Mutations of an antibody Fv against a topoisomerase-type zinc finger domain

The target's only tryptophan sits in a loop, directly after a pair of lysines, at the site that this antibody Fv is modelled to occupy. The target is a DNA topoisomerase type IA zinc finger domain-containing protein from Bacilli, possibly a single domain of it. All structures and binding outcomes here are computed, and none comes from an experiment.

Target sequence: MIGTCPKCQHHIVDKGEFLGCDNYPECKFTLPKKWSGKTIPKKNIQELLEKGTTSEIKGFKSKKGKNFNAKLKIVENRVTFDFDK

Starting Fv: VH: EVQLVESGGGVVQPGRSLRLSCAASGFRFDLFGMHWVRQAPGKGLEWVAVIGADGSKKYYADSVKGRFTISRDNSKSTLYLQMNNLRAEDTAVYYCARDLDVDDGDEDLPSSALKYWGQGTLVTVSS VL: QSVLTQPPSVSAAPGQKVTISCSGSSSNIGERDVSWYQQLPGTAPKLLIYDNDERLSGIPDRFSGSKSGTSATLGITGLQTGDEADYYCGTVDVDLDATVFGGGTKLTVL

In silico complex, binder last:
Amino acid sequence: MIGTCPKCQHHIVDKGEFLGCDNYPECKFTLPKKWSGKTIPKKNIQELLEKGTTSEIKGFKSKKGKNFNAKLKIVENRVTFDFDK
Amino acid sequence: EVQLVESGGGVVQPGRSLRLSCAASGFRFDLFGMHWVRQAPGKGLEWVAVIGADGSKKYYADSVKGRFTISRDNSKSTLYLQMNNLRAEDTAVYYCARDLDVDDGDEDLPSSALKYWGQGTLVTVSS
Amino acid sequence: QSVLTQPPSVSAAPGQKVTISCSGSSSNIGERDVSWYQQLPGTAPKLLIYDNDERLSGIPDRFSGSKSGTSATLGITGLQTGDEADYYCGTVDVDLDATVFGGGTKLTVL
Repeated sequence: MIGTCPKCQHHIVDKGEFLGCDNYPECKFTLPKKWSGKTIPKKNIQELLEKGTTSEIKGFKSKKGKNFNAKLKIVENRVTFDFDK
Repeated sequence: EVQLVESGGGVVQPGRSLRLSCAASGFRFDLFGMHWVRQAPGKGLEWVAVIGADGSKKYYADSVKGRFTISRDNSKSTLYLQMNNLRAEDTAVYYCARDLDVDDGDEDLPSSALKYWGQGTLVTVSS
Repeated sequence: QSVLTQPPSVSAAPGQKVTISCSGSSSNIGERDVSWYQQLPGTAPKLLIYDNDERLSGIPDRFSGSKSGTSATLGITGLQTGDEADYYCGTVDVDLDATVFGGGTKLTVL
């Protein structure tokens, strides 16, 4: 068990290739284990599940190979980069 | 067990169309980007196209842009390639392939790590 | 002509070591990670190495990968006759917005 599902309050569990809600298919919420090739630290996964957003995560690599930092946030049933201001 | 099964190949005349299908099973199809890769007889691999997990992002090789359309139906776990205005140089075995990692929505499409491949379907374009 | 350049063929005796080079540019290998594929005769390609040097689960450790600058290398030690295949490098070219492959290298085990 990784944490509590923010959508339906069931459990987020390791599904092998991704983290997903154990209430599937009723709840389709998922998290990738990697973002831009980076494995996301457990601390940031917990922030995301608890607060809906993370603190800044360093060391992502863009399509052009440039390093960048970003937060993650939950949008619907998926997680996305948050470049906020 | 992950399976990808291509179908729809055949012999057609230049200028005609074909639609390829790839039936997927054994994984959450809606979470992964999917590719078409082709291989002309006796030649190397040539990447054709990729479509993101939700179907919104698509990229094509220059050699097929404007003629081929990649699409997917996540409710049927099926990937498609619509091939219009076929040319002799489109003759190849066409493979569907799945990304190694779940599609995270990043700008890193296309990718180069393709973990699962079908056995391919042959398209022959000949007069 | 392929965006990535590989030697057309390499050969070595059973038990020996071989390396296969993959030469690209700043817009592909210089910026993005390299994958390596094995294609046995009559079969679909099989992913061996991803992220330059990571072996896919189940791939023997006698297969290894590395990258330096705009070039990558696949190493195979302890050659077996079953290693006879075509080998392809692949990466993303950020200027083309495309996945690109090398032209392939035929490995013969003599």

Binder residues are marked HC (heavy chain) or LC (light chain) and numbered sequentially along each chain; unmarked residues belong to the target. Each step is made on, and compared with, the reference, which is the best design so far.

Step 1 introduces HC p.Gly52Ser + p.Asp104Val. HC Gly52, in CDR-H2, has no stable target contact, while HC Asp104, in CDR-H3, rests against Trp35 and hydrogen bonds to the Ser36 backbone. Predicted binding is improved, and the pair is kept. HC Ser52 stays off the target, and HC Val104 trades the hydrogen bond for packing on Pro32 as well as Trp35. Valine plausibly suits those rings, but neither mutation is isolated.

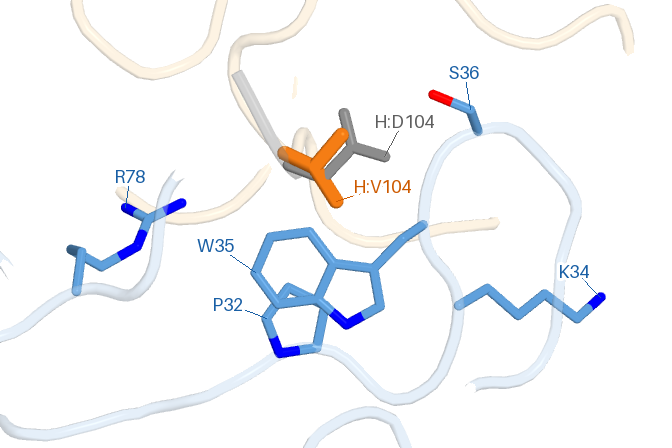
HC p.Asp104Val near target Pro32, Trp35 and Ser36, with the old side chain gray, the new one orange and target residues blue. Each close-up shows one of several predicted models, with close polar atoms joined by dashes; the discussion ignores those that don't recur across predictions.

Step 2, HC p.Asp101Gln + p.Glu107Tyr, replaces CDR-H3 acids that graze Lys34 and Lys63, respectively. The result is a predicted loss, so the reference stands. Neither new residue engages the target. Elsewhere, HC Asp106 gains a hydrogen bond to Thr80 and LC Asp97 loses its salt bridge to Lys64. These changes offer no clear explanation.

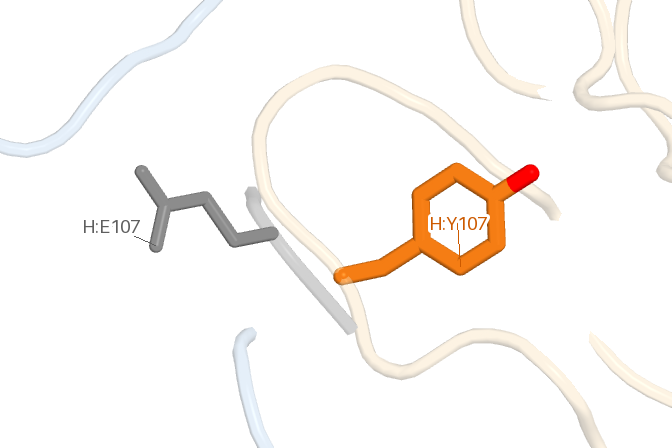
HC p.Glu107Tyr, with the old binder overlaid on the new pose and no target residue near enough to draw.

In step 3, LC p.Glu31Val alters a CDR-L1 residue that only brushes Gly65. A predicted gain makes this the reference. LC Val31 lies against Lys64 and the pose shifts: HC Asp101 pairs with Lys34, and HC Asp106 reaches Trp35 and the Ser36 backbone, although the LC Asp97 salt bridge to Lys64 is lost. The benefit may come from this repositioning as much as from valine meeting the lysine's aliphatic stem.

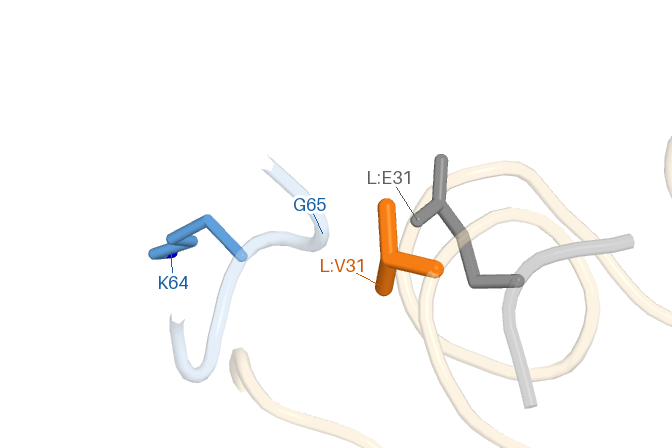
LC p.Glu31Val beside target Lys64 and Gly65.

Step 4 combines HC p.Phe32Leu + p.Asp106Leu + p.Leu109Arg. HC Phe32, in CDR-H1, lies against Glu17, HC Asp106 holds Trp35 and the Ser36 backbone, and HC Leu109 has no steady partner. Predicted binding is sharply reduced, and the set is dropped. No reliable pose emerges, so new contacts cannot be read. Removing an aromatic ring, removing a hydrogen-bonding group or adding positive charge near a lysine-rich site could each contribute.

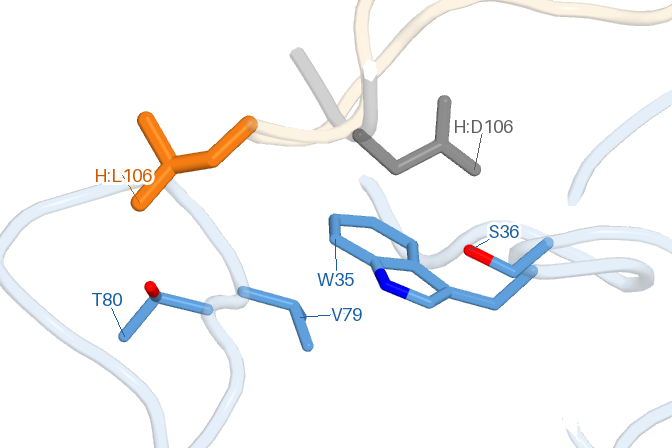
HC p.Asp106Leu with target Trp35, Ser36, Val79 and Thr80.

Step 5 converts CDR-H3 acids to amides with HC p.Asp101Asn + p.Asp106Asn + p.Glu107Gln. The old residues respectively pair with Lys34, contact Trp35 and Ser36, and skim Lys63. Predicted binding improves, and all three are carried forward. HC Asn101 and HC Gln107 make no steady contact, but HC Asn106 packs against Pro32 and Trp35 and bonds to the backbone of Lys34 and Ser36. Lys63 gains hydrogen bonds from HC Tyr59, HC Leu109 and LC Arg32, while LC Val31 slips off Lys64. Amides can donate hydrogen bonds as well as accept them, which may suit the exposed target backbone.

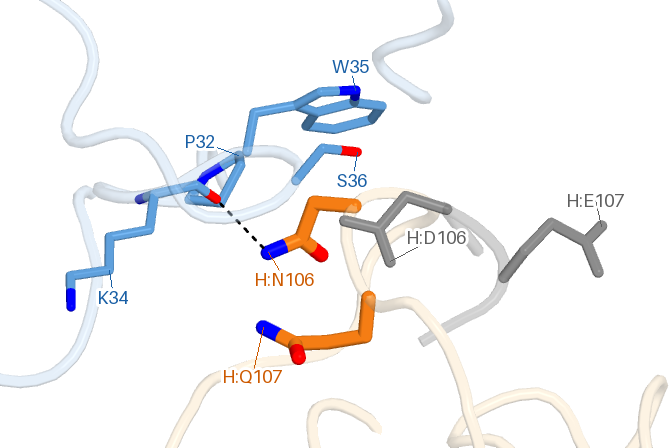
HC p.Asp106Asn + p.Glu107Gln near target Pro32, Lys34, Trp35 and Ser36.

Step 6, HC p.Leu114Phe, enlarges a CDR-H3 residue that makes no lasting target contact. Predicted binding is unchanged, and leucine stays. The phenylalanine does not engage the target either. A backbone hydrogen bond gained between HC Val104 and Arg78 may offset one lost between HC Arg28 and Lys28.

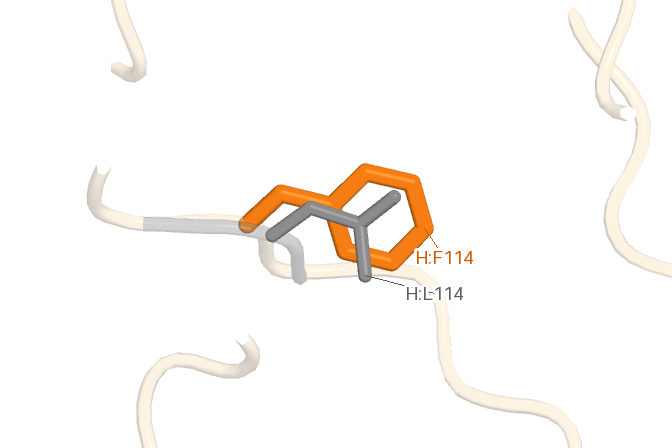
HC p.Leu114Phe, with no target residue close enough to show.

Step 7 applies HC p.Asp30Glu + p.Val104Asp + p.Gln107Ser. Of the old residues, only HC Val104 has a steady partner, Pro32. The prediction is about level, and the reference is retained. HC Asp104 leans on Trp35 instead, apparently an even exchange, and the other two remain free of the target.

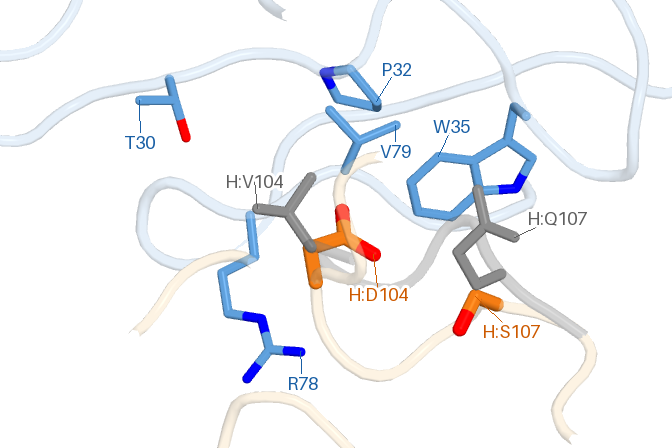
HC p.Val104Asp + p.Gln107Ser with target Pro32, Trp35 and Arg78.

Step 8 pairs HC p.Val104Asp, at the Pro32 contact, with LC p.Leu56Gln, at a CDR-L2 position with no stable contact. Predicted binding holds steady, and neither is adopted. HC Asp104 touches Pro32 and Trp35 and bonds to the Ser36 backbone, LC Gln56 finds no partner, and HC Tyr59 loses its bond to Lys63. Valine and aspartate appear interchangeable in this background.

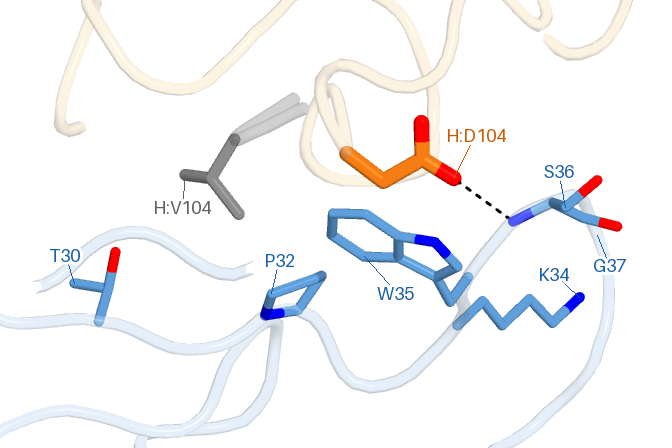
HC p.Val104Asp among target Pro32, Trp35 and Ser36.

Step 9 is HC p.Phe32Ile + p.Val102Tyr + p.Asp108Ser. The old side chains pack against Glu17, the Phe18 and Pro32 pair, and Lys63, respectively. A large predicted loss rules the set out. HC Ile32 and HC Ser108 lose their contacts, and HC Tyr102 lies on Glu17 and Phe18. Salt bridges from HC Lys115 to Glu17 and LC Asp51 to Lys34 vanish, as does the HC Arg28 bond to Lys28. The bulky tyrosine may displace its neighbours, though the smaller replacements could equally be responsible.

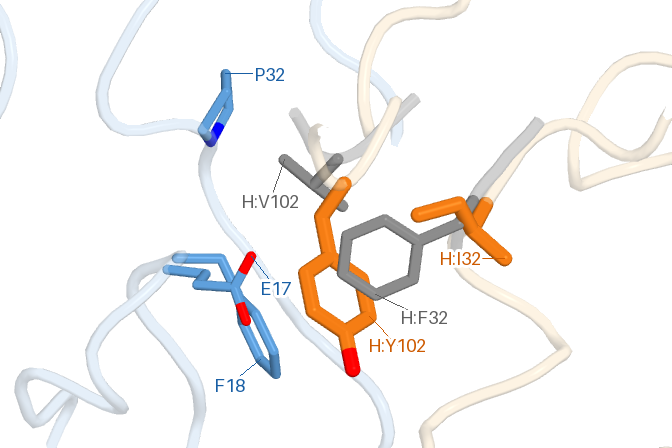
HC p.Val102Tyr + p.Phe32Ile near target Glu17, Phe18 and Pro32.

Step 10 brings together HC p.Asp30Glu + p.Phe32Trp + p.Val104Asp. HC Asp30 has no steady contact, HC Phe32 meets Glu17, and HC Val104 meets Pro32. This gives a predicted gain and a new reference. HC Glu30 stays free, HC Trp32 covers Glu17, and HC Asp104 spans Pro32 and Trp35. The other two mutations appeared in the neutral step 7, so the broader tryptophan ring is the likeliest contributor, although it is not tested alone.

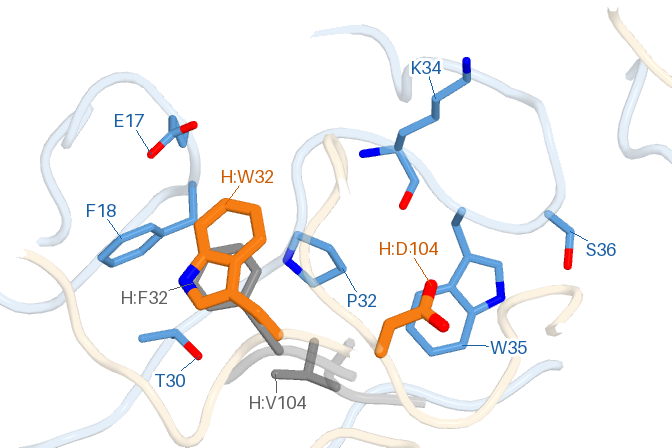
HC p.Val104Asp + p.Phe32Trp with target Glu17, Phe18, Pro32 and Trp35.

Step 11 makes HC p.Asp104Tyr, where the aspartate sits against Pro32 and Trp35. Predicted binding is reduced, so aspartate remains. The tyrosine keeps both contacts, packs against Thr30 and Arg78, and hydrogen bonds to Thr30, Asn77 and Arg78. HC Trp32 reaches Phe18, but HC Leu31 leaves Thr30. Despite its wider reach, the ring may crowd a position that accommodates the smaller valine and aspartate.

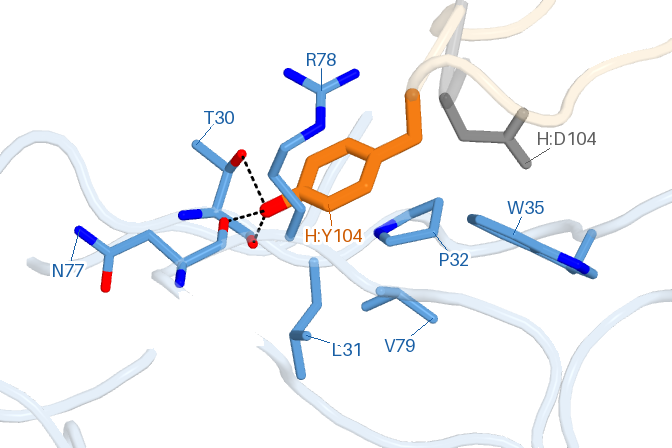
HC p.Asp104Tyr among target Thr30, Pro32, Trp35, Asn77 and Arg78.

In step 12, HC p.Tyr59Trp + p.Arg98Leu + p.Gly105Asn replaces a marginal contact with Lys63, a salt bridge to Glu17 and a marginal contact with Arg78, respectively. The predicted loss is large, and the reference is kept. HC Trp59 remains peripheral and HC Leu98 leaves the target. HC Asn105 contacts Trp35, Arg78 and the Val79 backbone, while HC Asn106 comes off Trp35. The missing salt bridge is a probable cost, and losing glycine's flexibility may add to it.

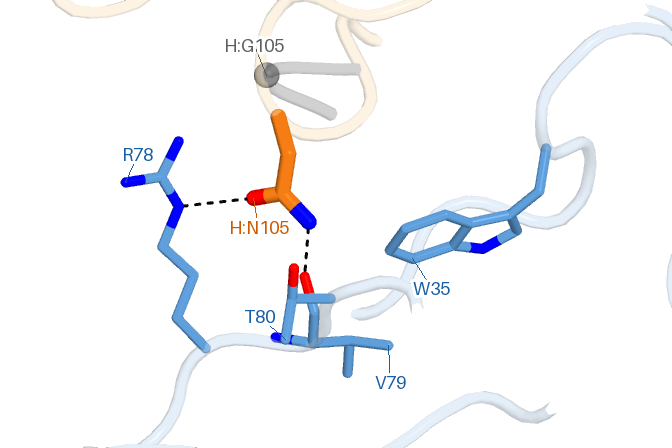
HC p.Gly105Asn beside target Trp35, Arg78 and Val79.

Step 13, HC p.Tyr59Leu, changes only the CDR-H2 residue at the edge of Lys63. No appreciable change in binding is predicted, and tyrosine is retained. The leucine makes no stable contact. HC Leu109 loses its bond to Lys63, while HC Trp32 reaches Phe18 and HC Asn106 bonds to the Val79 backbone. The ring appears dispensable.

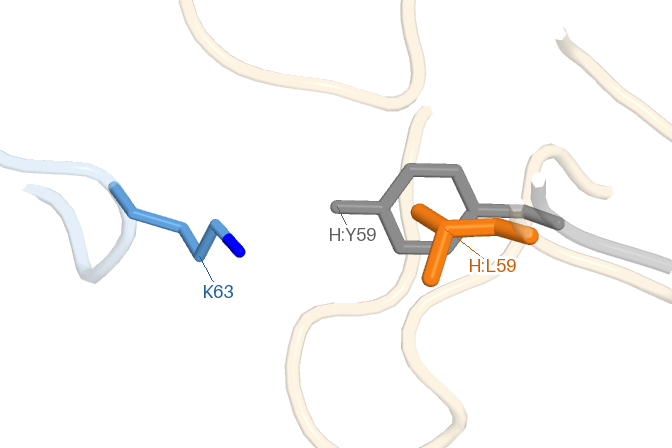
HC p.Tyr59Leu and target Lys63.

Step 14 introduces HC p.Arg28Ser + p.Leu109Ile with LC p.Arg32Gln. HC Arg28, in CDR-H1, lies along Tyr24 and bonds to the Lys28 backbone; the other two hydrogen bond with Lys63. Predicted binding falls steeply, and the set is discarded. HC Ser28 and HC Glu30 both engage Tyr24, and LC Gln32 preserves its bond. However, the Lys28 backbone bond is gone, HC Ile109 only grazes Lys63, and HC Asp104 leaves Trp35. Shortening HC Arg28 or branching the chain at HC position 109 may unsettle the loops.

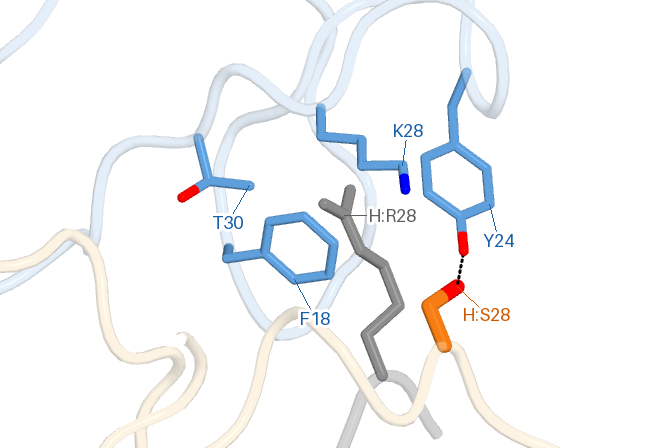
HC p.Arg28Ser near target Phe18, Tyr24 and Lys28.

Step 15 combines HC p.Leu31Ile, where leucine contacts Phe18 and Thr30, with LC p.Val31Ile, where valine skims Lys64 and Gly65. Predicted binding is essentially the same, so the reference stands. HC Ile31 keeps Phe18 but not Thr30, and LC Ile31 settles against Lys64. Both swaps preserve hydrophobic character, which probably explains the tolerance.

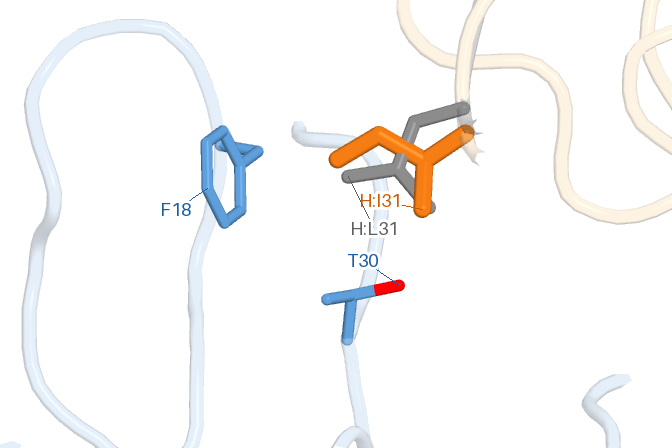
HC p.Leu31Ile beside target Phe18 and Thr30.

Step 16 applies HC p.Leu31Asn + p.Leu100Tyr + p.Asp108His. HC Leu31 rests on Phe18 and Thr30, HC Leu100 brushes Glu17, and HC Asp108 lies against Lys63. A large loss is predicted, and none is kept. HC Asn31 retains only a faint touch on Thr30, HC Tyr100 has no steady contact, and HC Arg28 loses its Lys28 bond. HC His108 spreads over Ser36, Ser62 and Lys63 and bonds to the Lys61 backbone. That apparently cannot offset costs such as less hydrophobic cover on Phe18 or the missing acid beside Lys63.

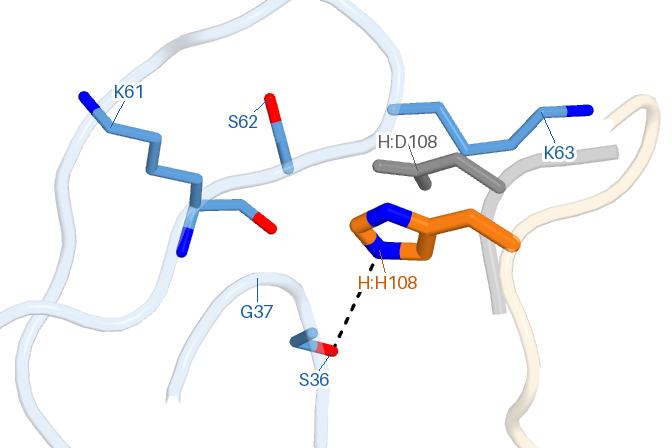
HC p.Asp108His with target Ser36, Lys61, Ser62 and Lys63.

The best design overall is that of step 10, with a confidently modelled interface and a large predicted gain over the start. It carries HC p.Asp30Glu + p.Phe32Trp + p.Gly52Ser + p.Asp101Asn + p.Asp106Asn + p.Glu107Gln and LC p.Glu31Val, while HC position 104 has returned to aspartate.

Final Fv: VH: EVQLVESGGGVVQPGRSLRLSCAASGFRFELWGMHWVRQAPGKGLEWVAVISADGSKKYYADSVKGRFTISRDNSKSTLYLQMNNLRAEDTAVYYCARDLNVDDGNQDLPSSALKYWGQGTLVTVSS VL: QSVLTQPPSVSAAPGQKVTISCSGSSSNIGVRDVSWYQQLPGTAPKLLIYDNDERLSGIPDRFSGSKSGTSATLGITGLQTGDEADYYCGTVDVDLDATVFGGGTKLTVL

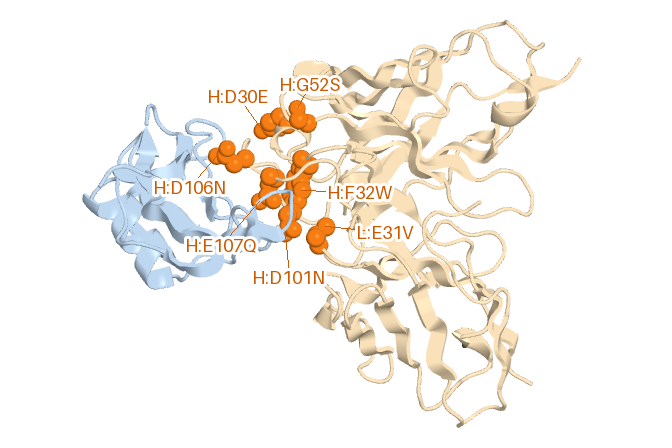
The final complex, with the target pale blue, the binder pale orange and side chains that differ from the start as orange spheres.

Around Glu17, Phe18 and Tyr24, the predictions favor a large aromatic at HC 32, compact hydrophobic residues at HC 31 and 102, and basic side chains in HC Arg28, HC Arg98 and HC Lys115, the latter two pairing with Glu17. At Pro32 and Trp35, they favor aspartate or valine at HC 104, with amides at HC 106 and 107 near the target backbone. The lysines are met by selected acids, LC Asp51 at Lys34 and HC Asp108 and LC Asp97 at Lys63. HC Leu109 and LC Arg32 add hydrogen bonds to Lys63, and LC Val94 packs against Lys64. Valine is preferred to glutamate at LC 31, so acids do not help everywhere.

The predictions disfavor tyrosine at HC 104, even though it touches more of the target. They also disfavor sets that put an aliphatic residue at HC 32 or remove HC Arg28, HC Arg98 or HC Asp108, although those mutations appear only in combination and their individual costs remain uncertain.